Target, a YjzC family protein from Planctomycetia: MSTSTQVRIHTGQPCPASGIYRFDGYLDGTIYPSPLPGEREVALSRPNIAPPIRSANKGCFWLLVRPS
Starting binder, a nanobody: QVQLVESGGGLVQAGDSLRLSCAASGRTSSIILDGWFRQALGKEREFVAVIMWSGGSKYYTDSVKGRFTISRDNAKNTVYLQMNSLKPEDTAVYYCARFVADDGYQSHPGALRTYWGQGTQVTVSS

This is the structural model for those sequences.
Amino acid sequence: MSTSTQVRIHTGQPCPASGIYRFDGYLDGTIYPSPLPGEREVALSRPNIAPPIRSANKGCFWLLVRPS
Amino acid sequence: QVQLVESGGGLVQAGDSLRLSCAASGRTSSIILDGWFRQALGKEREFVAVIMWSGGSKYYTDSVKGRFTISRDNAKNTVYLQMNSLKPEDTAVYYCARFVADDGYQSHPGALRTYWGQGTQVTVSS
């Protein structure tokens, strides 16, 4: 059985794989307010912590879109 | 430079409470969040709780919701973890961490620089 290559983490979790992560909704279940354009992706190096969306002052999910 | 010193760990019985403290010193600018993490023997370090510097929003891992409370005393530059109804599964080394903005030349927007404490052991016997 193949495992999924999708990696999804949230604010506060250590990054399990280095790469570029994309905003995937807030932890409170909303998508508002929209992140600023520069906040929609973040580069993370294992095992650094996934950040919040600073303009919204809210924690969020992050989806790995470009492994490095 | 940021220094973090944890205290308050120990050996307790299931059902007991402990309060962990994390005294921070050094640079105080650009702080984004503080947090508590734990590492049980043979396991990877896992997220327990974080508190946002601005506004004080708190996020917890599911297994501790309703039992643990993170808080901050800005006057003492100290972050706390109140741990109630402790279970043997909570046994771990608990680490305090401070996350600051890493807005350097080569940093991606939103990148964080992390400072870790040395850890304090919490052991919960049945």

Residues are numbered sequentially along each chain, not by an antibody scheme. Every verdict on binding here rests on a predicted score for the interface, and the structures are modelled too; nothing has been measured.

The target site is mostly loop and strand. A greasy, proline-rich stretch, Pro47 to Ile53, runs into Arg54 and then the polar turn Asn57 to Gly59. Beside it lie the strand Glu41 to Leu44 and the segment His10 to Pro14. On the starting binder, Ile32 and Leu33 in CDR1 sit against target Pro52, and Met52, Ser54 and Tyr59 in CDR2 cover the Asn57 to Gly59 turn. The long CDR3 brings Phe99 to Ile49, Asp103 to Arg54, His108 to the strand and Leu112 to Pro51. This binder is the first reference.

## Design 1: His108Leu

The replacement is in CDR3, facing the target strand. It is predicted to be harmless, with affinity about level, and the reference stays. His108 lies against target Glu41, Val42 and Ala43; Leu108 keeps only Ala43. Leucine suits the alanine but offers nothing polar to Glu41, which may be why the swap brings no gain.

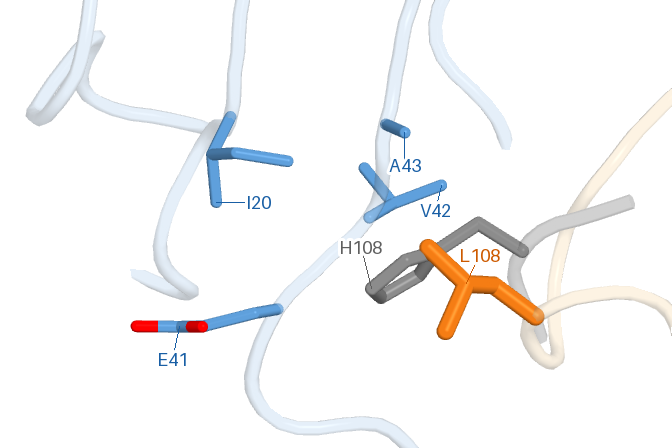
Binder His108Leu near target Ile20, Glu41, Val42 and Ala43, with the old side chain gray, the new one orange and the target blue. These views use one predicted model apiece and draw its polar contacts as dashes; the discussion ignores those that don't recur across predictions.

## Design 2: Ile32Asn with Ser57Thr

One replacement is in CDR1, the other in CDR2. Together they are expected to reduce affinity greatly, so the reference stays. Ile32 rests on target Pro52 and Arg54, while Ser57 only grazes target Asn57. The model places neither new residue reliably. A polar amide is probably a poor substitute for isoleucine against proline, but the pair cannot be separated here.

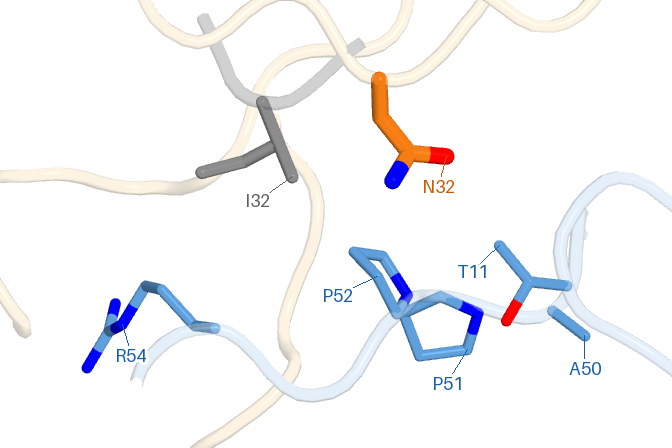
Binder Ile32Asn near target Pro51, Pro52 and Arg54.

## Design 3: Ser54Thr, Gly110Glu and Leu112Trp

This design changes CDR2 once and CDR3 twice. It scores below the reference, which is kept. In the reference, the backbone of Ser54 hydrogen-bonds to target Asn57, Gly110 makes slight contact with Val42, Pro51 and Arg54, and Leu112 covers Pro51. None of the new residues has a trustworthy position, so the loss belongs to the set. Bulk at 110 and 112, where the reference has small or medium residues, is one plausible cause.

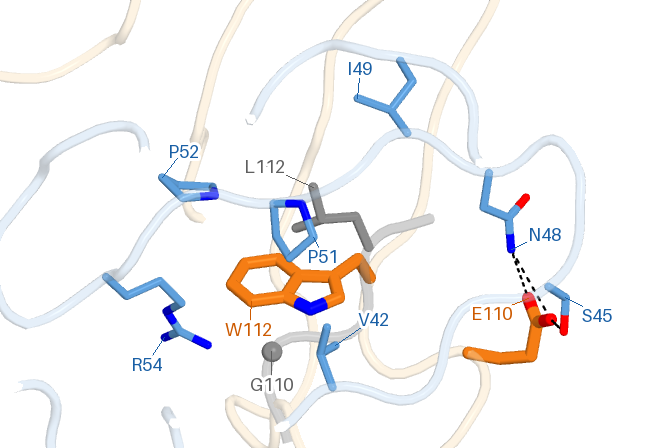
Binder Leu112Trp and Gly110Glu near target Val42, Ile49, Pro51 and Arg54.

## Design 4: Ala111Ser

For this small CDR3 replacement, predicted affinity is essentially unchanged, and the reference stays. Ala111 has only a light touch on target Val42, and Ser111 has no lasting contact. Elsewhere Phe47 gains Pro14 and Val50 gains Gly12, while Phe37 loses Gly12. With so little at stake at 111, a neutral result is unsurprising.

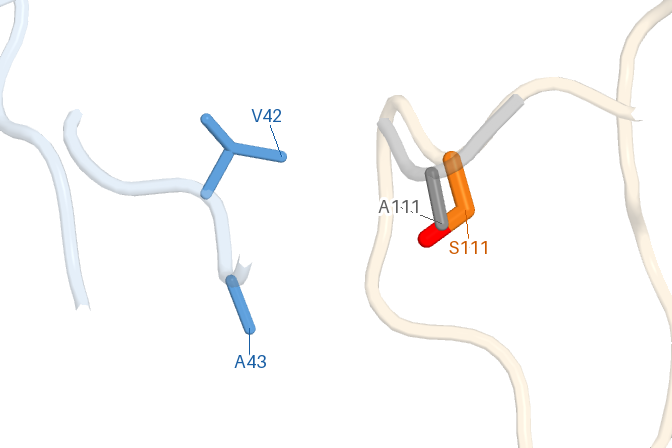
Binder Ala111Ser near target Val42 and Ala43.

## Design 5: Ser54Val, Ser57Thr and Phe99Tyr

Two CDR2 replacements join one in CDR3. Predicted affinity falls, and the reference is retained. Ser54 supplies its backbone hydrogen bond to target Asn57, Ser57 grazes the same residue, and Phe99 lies on Ile49. All three new residues are modelled without confidence. Tyrosine adds a polar hydroxyl where phenylalanine meets an aliphatic side chain, but nothing here shows which change does the damage.

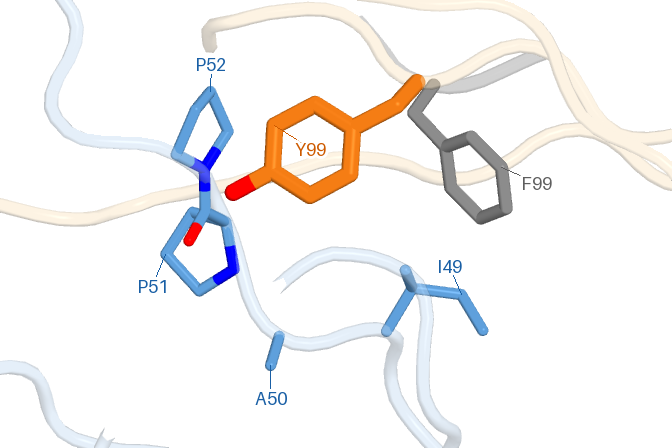
Binder Phe99Tyr near target Ile49, Ala50, Pro51 and Pro52.

## Design 6: Ile32Gln

This single replacement puts a longer amide in CDR1. It is predicted to be harmful, and the reference stays. Ile32 contacts target Pro52 and Arg54; Gln32 has no dependable placement. Since nothing else changes, the drop can be assigned to this position. The likely reason is that a polar side chain gives up hydrophobic contact with the proline.

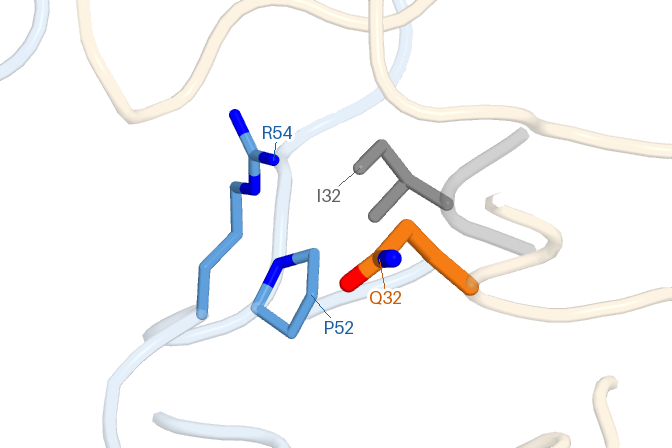
Binder Ile32Gln near target Pro52 and Arg54.

## Design 7: Val50Phe

The replacement enlarges a CDR2 side chain beside the target's Thr11 to Gln13 loop. Its score is level with the reference, which is not replaced. Val50 just reaches Gly12, whereas Phe50 lies against Thr11 and Leu27. The added contact earns no predicted benefit, and the contacts do not say why.

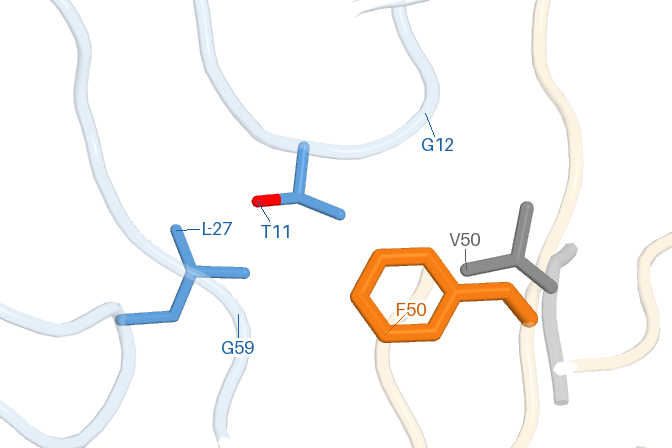
Binder Val50Phe near target Thr11, Gly12, Leu27 and Gly59.

## Design 8: Asp103Phe

Here a charged CDR3 residue becomes aromatic. The change is predicted to be harmless, neither raising nor lowering affinity, and the reference stays. Asp103 forms a salt bridge with target Arg54; Phe103 gives that up but still lies against the arginine. Leu33 and Leu112 also gain contact with Ile49, and Phe37 loses Gly12. Stacking on the arginine side chain may offset the lost charge pairing.

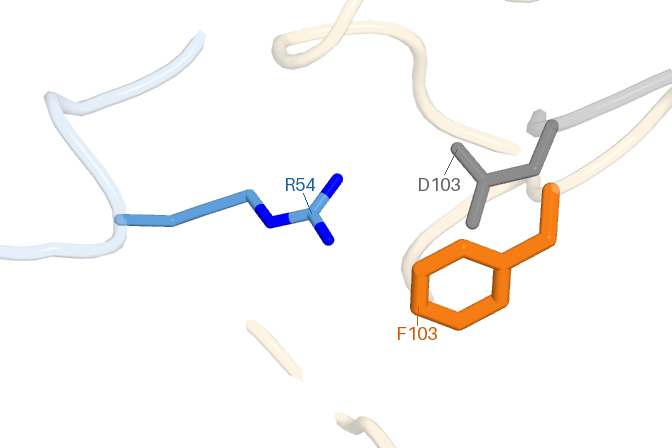
Binder Asp103Phe beside target Arg54.

## Design 9: Ser54Ala

This replacement trims a CDR2 side chain to a methyl group. Predicted affinity holds steady, and the reference is unchanged. The backbone hydrogen bond from residue 54 to target Asn57 disappears, leaving a faint contact, and Phe37 loses Gly12. That bond therefore seems dispensable in the model.

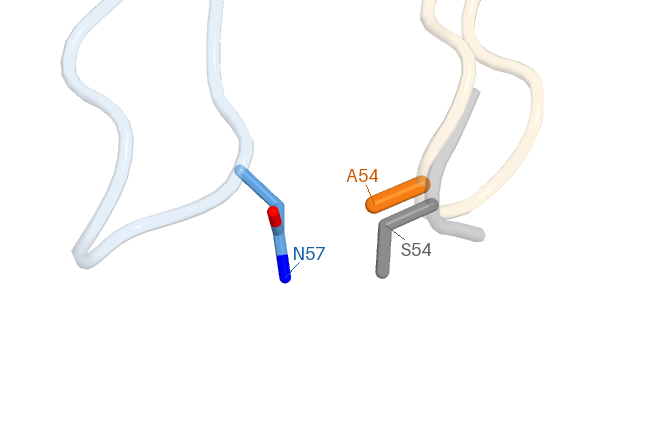
Binder Ser54Ala near target Asn57.

## Design 10: Leu112Trp

The CDR3 tryptophan of Design 3 now appears alone. It scores far below the reference, which stays in place. Leu112 fits against target Pro51, while Trp112 cannot be positioned with confidence. This isolates tryptophan as harmful here, most simply because it is too large for the space leucine fills.

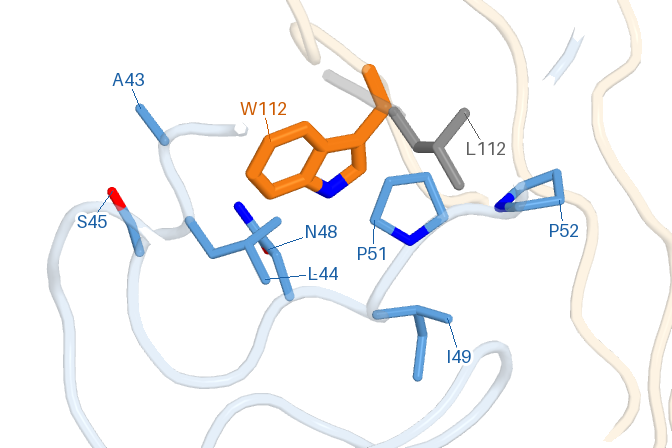
Binder Leu112Trp laid onto the earlier design's pose, near target Leu44, Ile49, Pro51 and Pro52.

## Design 11: His108Thr

The replacement returns to the CDR3 position facing the strand. It is expected to enhance affinity, and it becomes the new reference. His108 touches target Glu41, Val42 and Ala43, yet Thr108 keeps no lasting contact. Instead, Leu33 and Leu112 both reach Ile49 and Val50 reaches Gly12, while Phe37 loses Gly12. The gain may come from this resettling, since threonine's own contacts do not explain it.

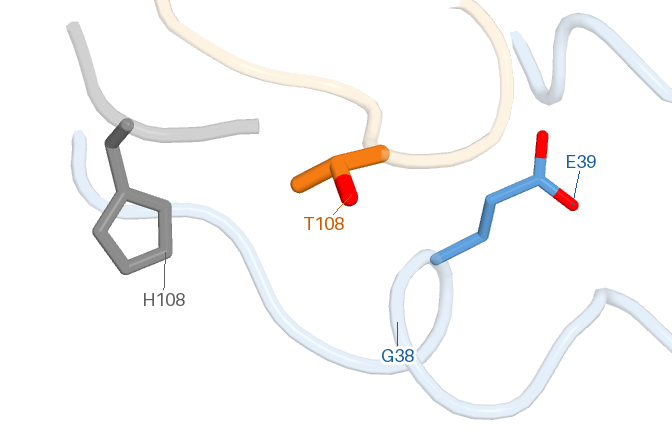
Binder His108Thr near target Gly38 and Glu39, with the old binder laid onto the new pose.

## Design 12: Met52Leu with Gln106Tyr

One replacement is in CDR2 and one in CDR3. Predicted affinity rises strongly, and the pair is carried forward as the reference. Met52 contacts target Pro52 and Asn57; Leu52 keeps Pro52 and trades Asn57 for Lys58. Neither Gln106 nor Tyr106 shows a lasting contact, and the Ser54 backbone bond to Asn57 is lost. These contacts do not account for so large a gain, nor do they divide it between the two.

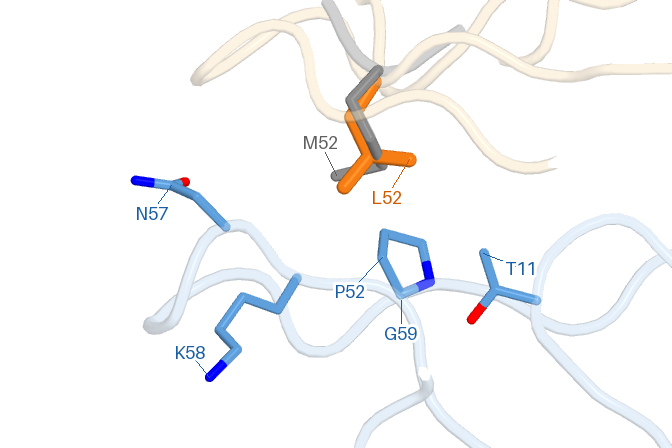
Binder Met52Leu near target Pro52, Asn57 and Lys58.

## Design 13: Ile32Leu with Tyr106Ser

A CDR1 replacement is paired with one that removes the new tyrosine. The design scores far below the reference, which stays. Leu32 keeps the same partners as Ile32, target Pro52 and Arg54. Position 106 has no steady contact before or after, and the Ser54 backbone bond to Asn57 even returns. The contacts leave the fall unexplained; losing the tyrosine's aromatic bulk is a possible cause, not an isolated one.

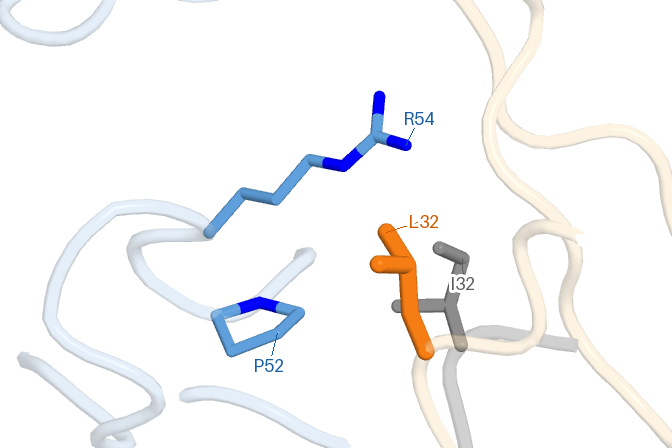
Binder Ile32Leu near target Pro52 and Arg54.

## Design 14: Ser57Pro with Leu112Met

CDR2 gains a proline and CDR3 a methionine. Predicted affinity is higher, and both changes enter the reference. Pro57 brushes target Asn57 and Lys58, where Ser57 meets only Asn57. Met112 keeps Leu112's contacts with Ile49 and Pro51. The backbone of Trp53 gains a hydrogen bond to Asn57, while Leu33 loses Ile49. Methionine preserves the hydrophobic contact, but the credit is shared.

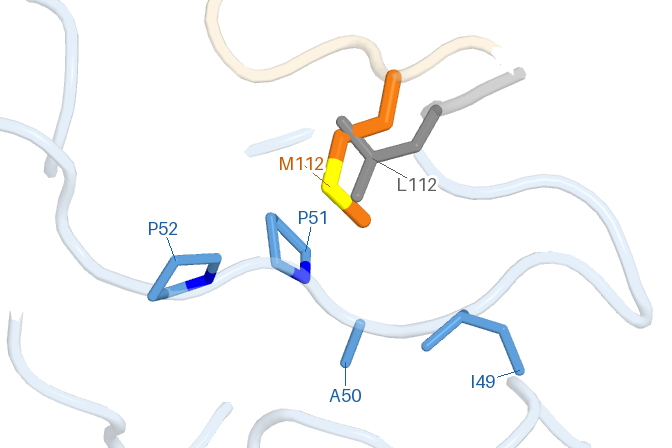
Binder Leu112Met near target Ile49, Ala50, Pro51 and Pro52.

## Design 15: Pro57Ser with Met112Gln

Serine returns at 57, and a polar residue enters at 112. Together they are expected to reduce affinity greatly, so the reference stays. The pose shifts. Ser57 now hydrogen-bonds to the backbone of target Asn57, and Ser54, Asp103 and Tyr106 gain contacts, but Gln112 drops Ile49 and Pro51 for a faint touch on Asn48. Ile32, Phe47 and Leu52 each lose a contact as well. Polar glutamine probably suits this greasy patch badly, though the pair is not separated.

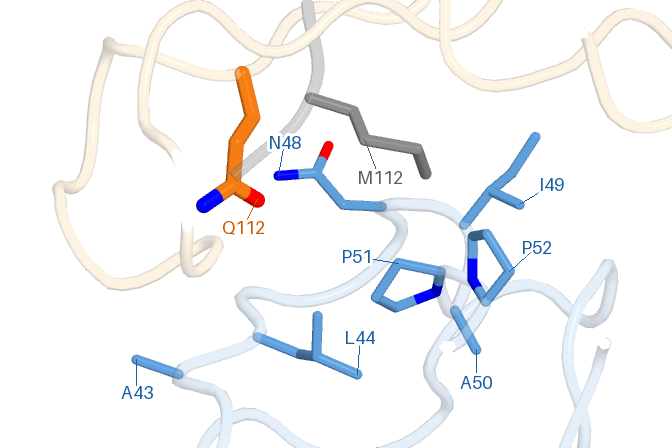
Binder Met112Gln near target Leu44, Asn48, Ile49 and Pro51.

## Design 16: Tyr59Thr with Ala101Gly

Both replacements, in CDR2 and CDR3, make a side chain smaller. The pair is predicted to be severely harmful, and the reference is kept. Tyr59 lies over target Leu27 and Gly59 and hydrogen-bonds to the backbone of Gly59; Ala101 lightly touches Arg54. Neither new residue is placed confidently. Threonine lacks tyrosine's aromatic ring, a likely but unisolated reason.

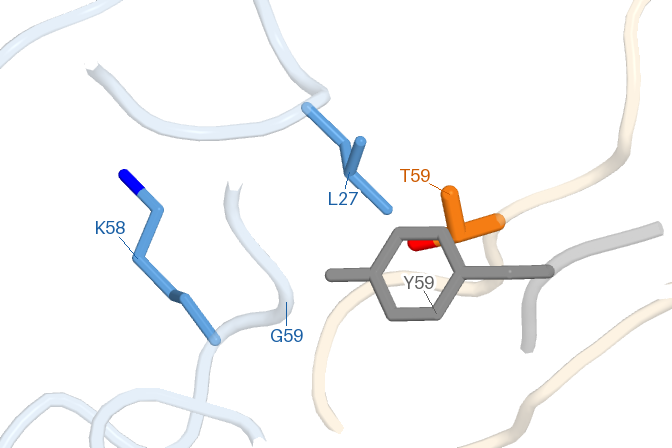
Binder Tyr59Thr near target Leu27, Lys58 and Gly59.

## Design 17: Pro109Leu

This CDR3 replacement has no predicted effect on affinity worth noting, and the reference stays. Pro109 contacts target Gly38, while Leu109 spreads to Leu36, Gly38 and Glu39. As with Val50Phe, wider contact brings no predicted gain.

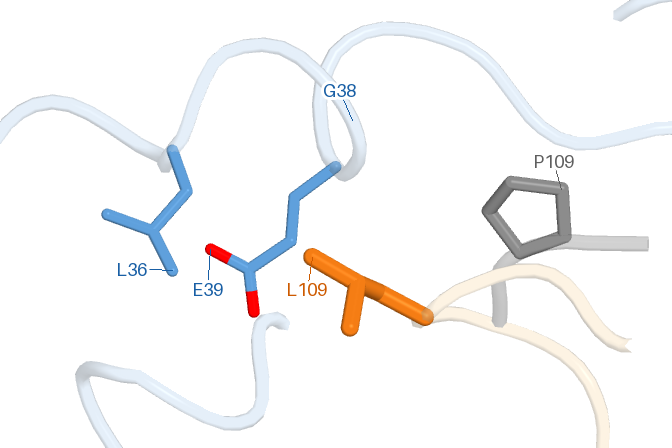
Binder Pro109Leu near target Leu36, Gly38 and Glu39.

## Design 18: Ile32Met, Phe99Glu and Ala101Phe

One CDR1 and two CDR3 replacements arrive together. The design scores above the reference and takes its place. Met32 keeps target Pro52 and Arg54. Glu99 still lies on Ile49 and adds a side-chain hydrogen bond to its backbone. Phe101 covers Arg54, and its own backbone hydrogen-bonds to that residue. The pose also shifts, with contacts gained and lost elsewhere, so the benefit belongs to the set.

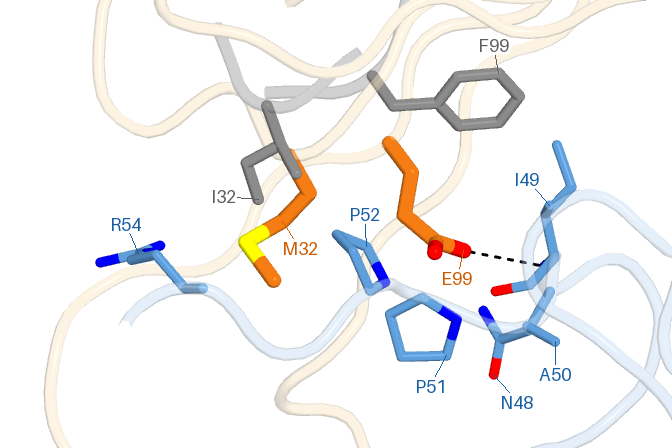
Binder Ile32Met and Phe99Glu near target Ile49, Pro52 and Arg54.

## The final design and what the target wants

Design 18 is the overall best, with predicted affinity far above the starting binder's: QVQLVESGGGLVQAGDSLRLSCAASGRTSSIMLDGWFRQALGKEREFVAVILWSGGPKYYTDSVKGRFTISRDNAKNTVYLQMNSLKPEDTAVYYCAREVFDDGYYSTPGAMRTYWGQGTQVTVSS

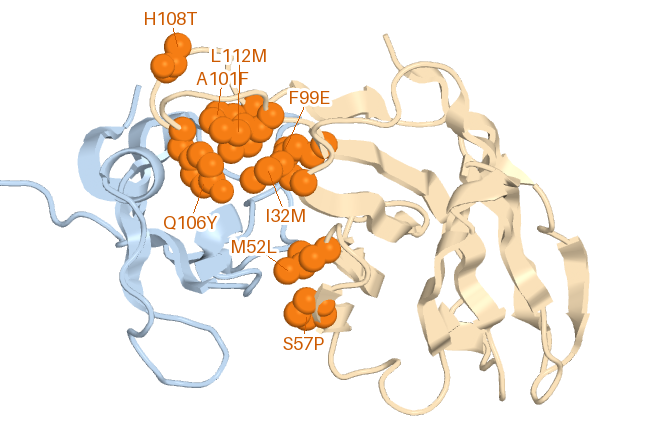
The whole final complex, with the target pale blue, the binder pale orange and the side chains that differ from the start shown as orange spheres.

The predictions favor a hydrophobic core around target Ile49, Pro51 and Pro52. Position 112 needs a medium-sized, flexible hydrophobic side chain: leucine and methionine serve, tryptophan alone is strongly harmful, and glutamine appears in a failing pair. Position 32 also favors a hydrophobic residue. Glutamine alone is harmful there and asparagine fails in company; methionine sits in the best design, while leucine's one trial is clouded by the loss of Tyr106.

Tyr106 is worth keeping. It arrives with a large gain and leaves with a large loss, each time alongside another change, and in the final model it reaches Gly38, Ala43, Pro51, Pro52 and Arg54, among others. Tyr59 likewise deserves protection for its contacts with Leu27 and Gly59, although its only test is paired. Leu52 and Pro57 belong to winning pairs, so their separate value is unknown.

Around Arg54, an aromatic residue looks at least acceptable: Phe103 replaces a salt bridge without predicted loss, and Phe101 is part of the best set. At 99, glutamate combines contact with Ile49 and a hydrogen bond to its backbone, again without being tested alone. At 108, threonine is the one clear single improvement, while leucine matches histidine.

Positions 50, 109 and 111 tolerate the single changes tried, and 54 tolerates alanine. The main things to avoid are polar amides at 32, tryptophan at 112, and the assumption that more contact means better predicted binding.